Side-chain edits in a minibinder against a DUF3617 family protein

Our target was a DUF3617 family protein from Sphingomonadales: MRIALAAAGLLAATACSPSPVTPPANDTAATTGPTEAAAGASGDAAPNIVAPKRQAGLWTFSHVAANGDELWTDKLCVGEKSESGYSAFQQIGNGGDCTARNFTRTSNGYRYVTVCGVPGMKPVTTRGTLTGDVRTGYTLDEVLDLSVEGDNQKIVARHTGDCPTDLTDGQMKDGKMGMVYSVLMR

The starting binder had 70 residues in three helices: GLEDMTSEELIDFIFDIALKIRKEKDPEKKKALLEENEPTIDEFVMVYAEKGGPDQMGQAMIIIYHKISN

Modelled complex:
């Protein structure tokens, strides 16, 4: 079983522009619809505050159970590409089609609410806090509206050093299955 | 098979499994349930990502493992 198919996990929607303006008489192999680029962005609300850039290099994201046990740890190689396309705030919200990504500064970090589309489900509201320093290490404590009782999640993010040779800027290595995928694929 | 399900059917199917695992509080029994269902969870992740687009694999894993770990 492979997860490689979801290696484009961050790519919220490939943009297919609605038909622009041109009448069909415009035969032109009218590859008009897809102008590069902005596709994924059209369906995903940007965070209302620009996140500080994380320090370049290797980051770990440790998922922690309510009893304090570490469940798994993902690795991300952070650089200019990740910080422009997958900032700390863009990573929050399950990386999907969000209609809201609202952050409010607090005395020790941020509070946030996101509302994101998930195939097969009603939009998921995530409410949480980021504490610590986005540049070097921070903790996310959040509740996802996935069940009647809510699903609690704690993630500890830390800069740990240089990227290993097998991960480049924007590549994530999943800690459960060991799959490597790009968070920048849209 | 799972490949014949819609995204909504896949989510309903896998949530039922995940919630059963979540409800088990005996650590050894919970581990056994997870191991028993892991091939199905893996298949779900792959099928769901295929249907939902390339960016859905990470979401699928977070959705399922969050439910299990709560």

Every structure and effect here came from a computer model's assessment of the complex, not from measurement.

Let's begin with the site. Binder helices 1 and 2 lay against a target loop carrying P119, G120 and M121. Helix 3 reached the target's strand residues W72, D151 and Q153, along with its K176, M179 and Y181. Each candidate was built on the running best, initially the starting design.

The first candidate changed Q to L at position 56, in helix 3, where glutamine rested on target P119. The modelled interaction got much weaker, and the binder could not be placed reliably. Perhaps this spot suited a polar amide better than a branched hydrocarbon.

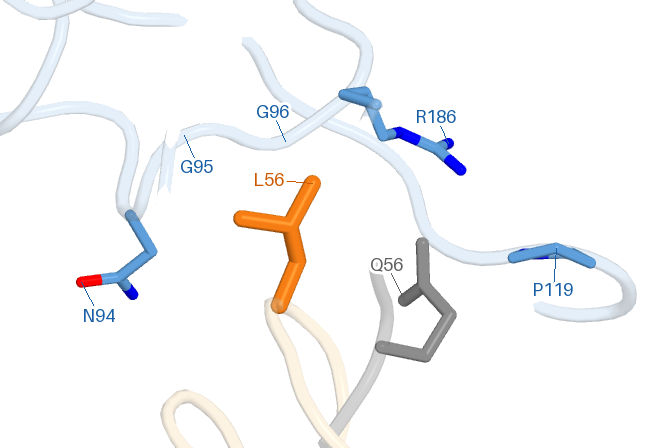
Q to L at position 56 near target P119 and N94, with the old side chain gray, the new one orange and target residues blue. Dashes in these pictures mark polar contacts in a single prediction; some don't hold up in repeat predictions, and the text doesn't count them.

Next came Q to H at position 59, where helix 3 just brushed the target loops around N94 and V118. This came out far behind in the prediction. No dependable pose emerged, though a rigid ring may have fitted between the loops less easily than flexible glutamine.

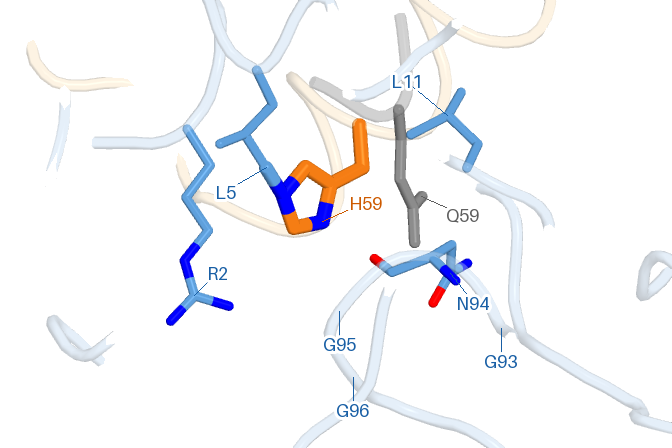
Q to H at position 59, with target G93 through G96.

Another candidate changed M to A at position 61, whose methionine lay against target K176. It was predicted to bind much more weakly. Its placement was uncertain, but alanine was presumably too short to cover the lysine's hydrocarbon stem.

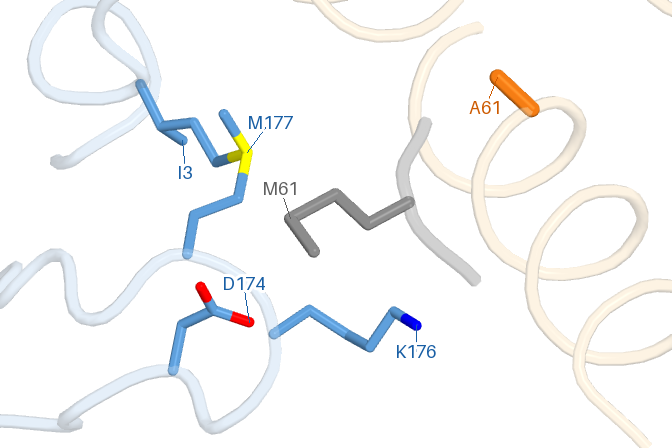
M to A at position 61, overlaid on the earlier pose beside target D174, K176 and M177.

Then two edits came together, Y to M at position 48 and Q to L at position 59. The tyrosine, in helix 2, had leaned on target P119 and hydrogen-bonded to its backbone, while the glutamine skimmed the nearby loops. The pair was expected to hurt badly. It gave no trustworthy pose, and neither edit could be blamed alone.

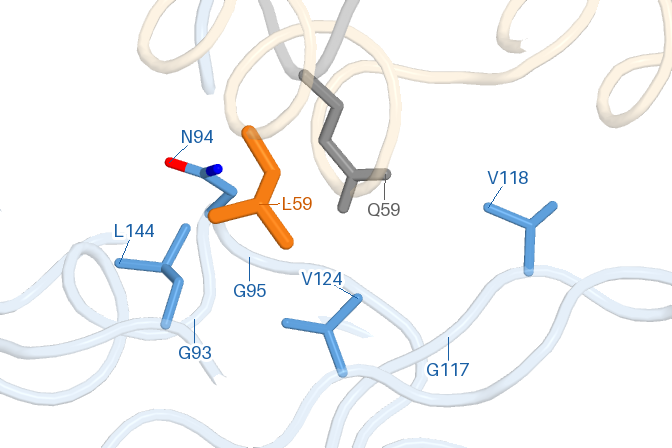
Q to L at position 59, with target N94, V118 and L144.

Now consider R to G at position 22 with D to A at position 55. The arginine, in helix 1, had formed salt bridges with target E149 and D151, and the aspartate grazed target G95. The prediction put this candidate far behind. The binding mode was unresolved, leaving lost charge pairing or a helix loosened by glycine as possibilities.

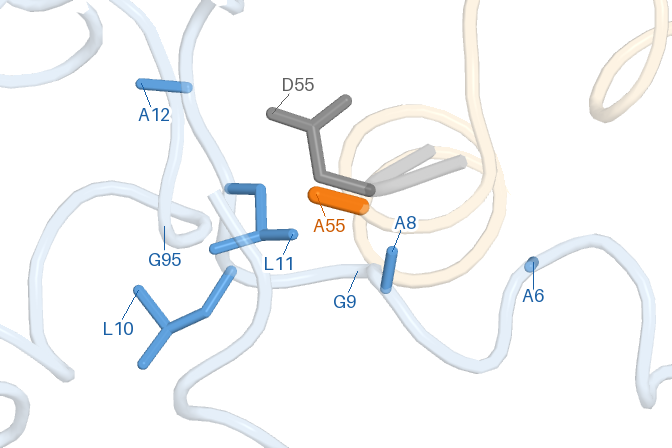
D to A at position 55, overlaid on the earlier pose near target G95.

With Q to S at position 59, the glutamine skirting target N94 and V118 became a small polar residue. The modelled interaction got weaker, again without a reliable pose. Every replacement so far suggested that glutamine's combination of reach and polarity mattered.

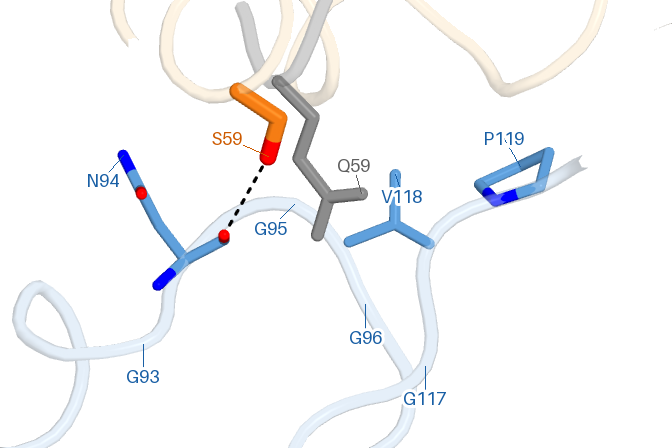
Q to S at position 59, with target N94, G95 and V118.

Farther along helix 3 came H to V at position 66, where histidine touched and hydrogen-bonded to target Q153. This candidate was predicted to bind far more tightly and became the running best. In a shifted pose, valine nestled against target L146, D151 and Q153, and binder N70 gained a hydrogen bond to target N152. A compact nonpolar group beside the leucine was apparently worth more than histidine's hydrogen bond.

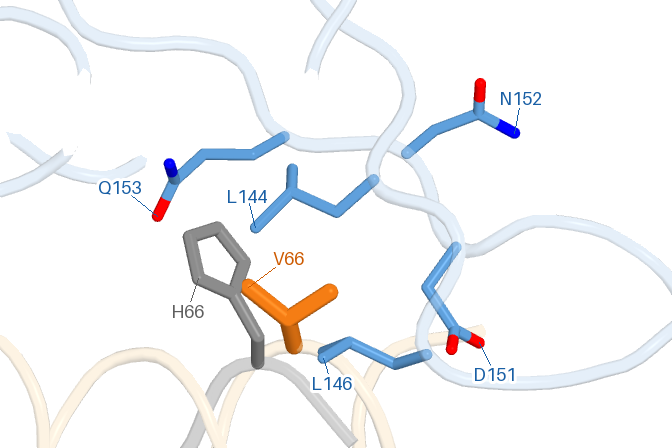
H to V at position 66, with target L146, D151 and Q153.

On that background came M to I at position 46, where helix 2 met target M177 and M179. It came out behind in the prediction. Isoleucine kept no consistent contact, the pose moved, and binder M61 left target W72. The long, pliable methionine probably reached a surface that a branched side chain could not.

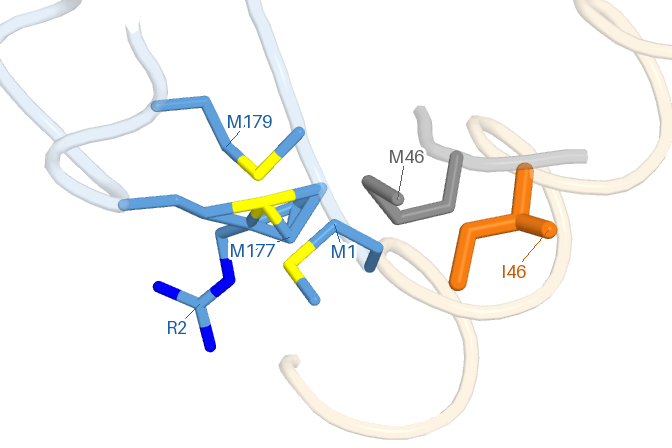
M to I at position 46, with target M177 and M179.

The next candidate paired R to S at position 22 with Q to T at position 59. Arginine had bridged to target E149 and D151, and glutamine by now sat against target N94 and V118. Weaker binding was predicted. Serine found no steady partner, threonine kept only V118, and binder K67 lost its salt bridge to target D151. Either shortening could have been responsible.

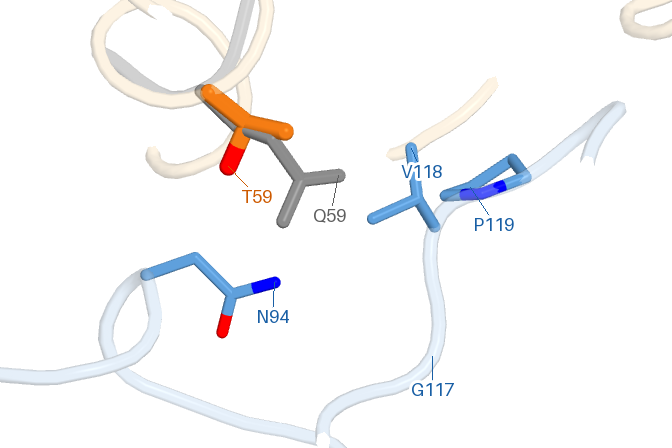
Q to T at position 59, with target N94 and V118.

What about I to R at position 62, where helix 3 pressed on target H63, W72 and Q153? The modelled interaction weakened. Arginine kept those neighbours, reached target L144 and formed a salt bridge with target E142, but helix 1 rearranged against the target's P119 loop. That disturbance, or the cost of partly burying a charge, may have outweighed the gains.

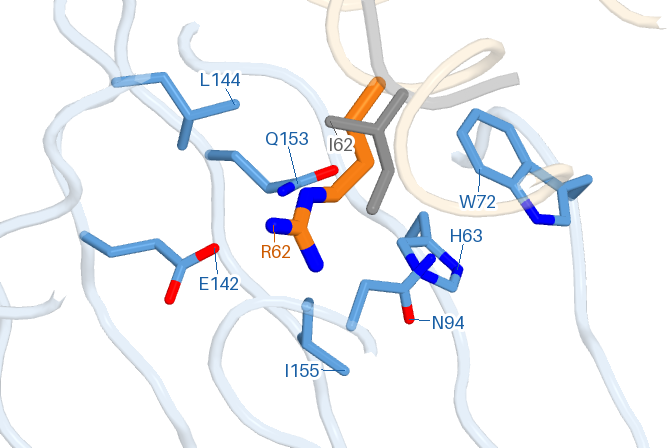
I to R at position 62, with target H63, W72 and E142.

A related candidate combined I to R at position 62 with D to L at position 55. The isoleucine had those same neighbours, and the aspartate touched target M185. Together, the edits were expected to hurt greatly. Leucine met target G95, V183 and R186, and arginine again paired with target E142, yet binder V66 lost target L146. The new contacts seemingly could not compensate for loosening that end of helix 3.

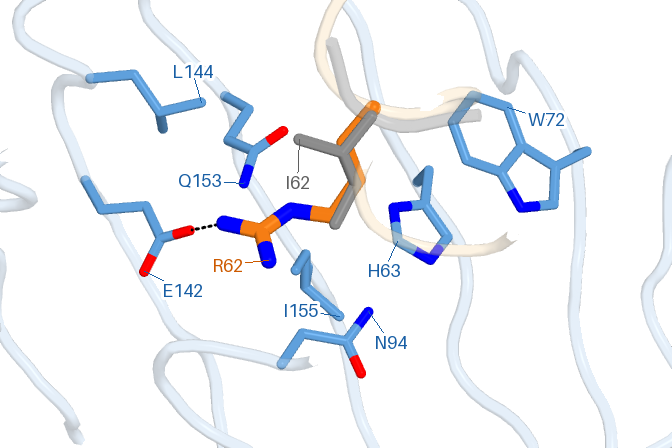
I to R at position 62, with target E142, L144 and Q153.

Then came V to L at position 45 with G to Y at position 58. The valine, in helix 2, had touched target M177, while the glycine, in helix 3, scarcely reached target Y181. This pair came out ahead in the prediction, and both edits joined V66 in the running best. Leucine spanned target K176 and M177. Tyrosine hydrogen-bonded to target H63 and D74 and lay against D74 and D174. As the pose shifted, binder D42 also formed a salt bridge with target K176. Filling unused space plausibly helped, although neither edit was tested alone.

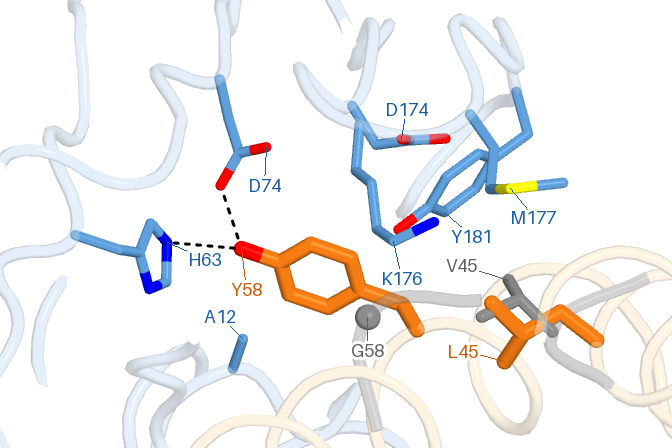
G to Y at position 58 and V to L at position 45, with target H63, D74, K176 and M177.

Next was M to I at position 57, whose methionine contacted target M177 and M179. The candidate was predicted to bind more weakly. Isoleucine touched target D174 and M179 in an altered pose, and binder Y58 lost its hydrogen bonds. Methionine may therefore have helped hold its neighbour in position.

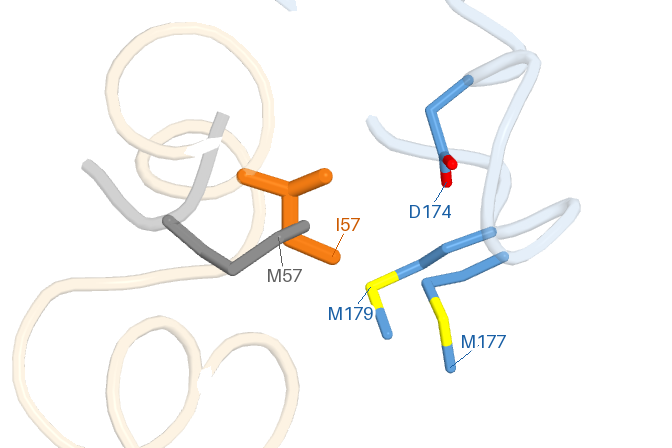
M to I at position 57, with target D174, M177 and M179.

In helix 1, F to Y at position 15 added a hydroxyl to a ring resting on target M121. The modelled interaction became far weaker. The binder shifted, tyrosine only grazed M121, and binder M57 lost target M177. This greasy patch probably had no place for a polar group.

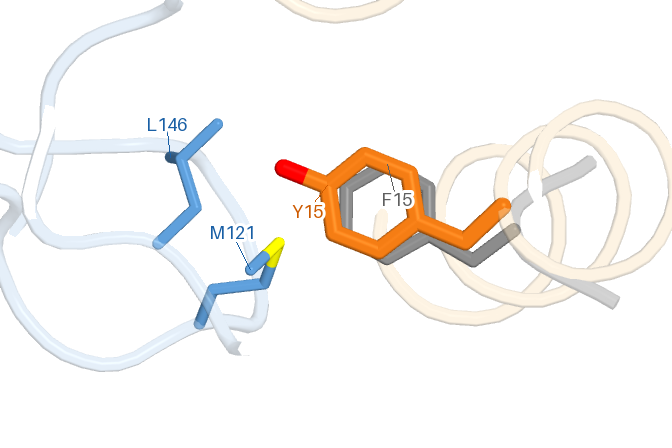
F to Y at position 15, with target M121 and L146.

In helix 2, G to N at position 52 replaced a residue with no lasting target contact. The modelled interaction got stronger, so the running best took up this edit. Asparagine settled on target P119, and binder Y48 regained its packing there, suggesting a snugger fit around the proline.

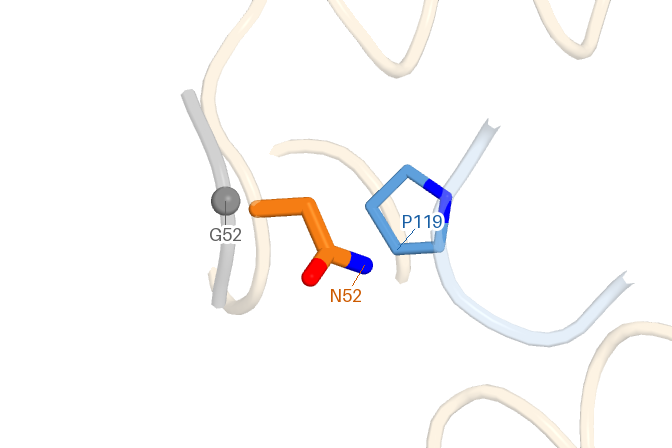
G to N at position 52, with target P119.

On this background, I to R at position 62 replaced an isoleucine that now touched only target H63. Predicted binding was about unchanged, and isoleucine stayed. Arginine contacted target H63 and Q153 without the E142 salt bridge. Its earlier cost seemed to depend on the surrounding interface.

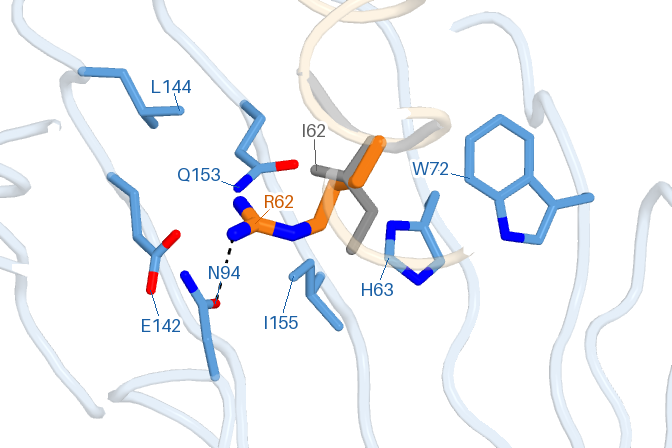
I to R at position 62, with target H63, E142 and Q153.

The best design overall carried L45, N52, Y58 and V66, and was predicted to bind far more tightly than the start, in a confidently modelled pose: GLEDMTSEELIDFIFDIALKIRKEKDPEKKKALLEENEPTIDEFLMVYAEKNGPDQMYQAMIIIYVKISN

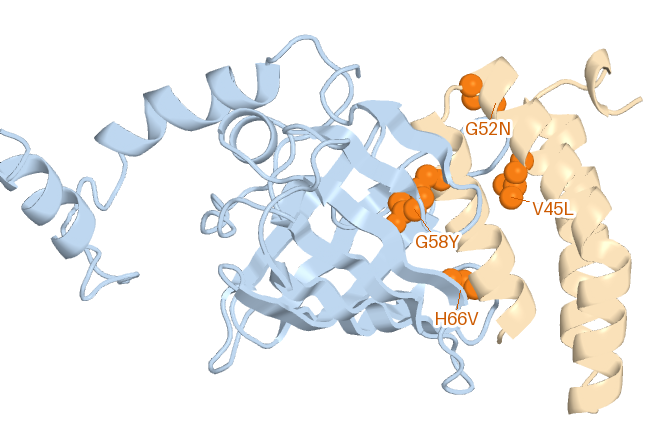
The whole final complex, with the target pale blue, the binder pale orange and side chains that differ from the start as orange spheres.

So what did this target want? Along binder helix 3, the predictions favored compact, nonpolar V66 beside target L146, long methionines at 57 and 61 against the target stretch from D174 to M179, and glutamines at 56 and 59 beside the target's P119 and N94 loops. They also favored, as a pair, binder Y58 bonding to target H63 and D74 and binder L45 covering target K176 and M177. Elsewhere, they preferred binder Y48 and N52 around target P119, flexible M46 on target M177, and the plain ring of F15 on target M121.

The predictions argued against a hydroxyl on the binder's ring at 15, against shortening or branching its interface methionines, and against replacing those glutamines. Removing binder R22 was disfavored too, though only tested alongside other edits, and arginine at 62 offered no predicted gain even when it made a salt bridge.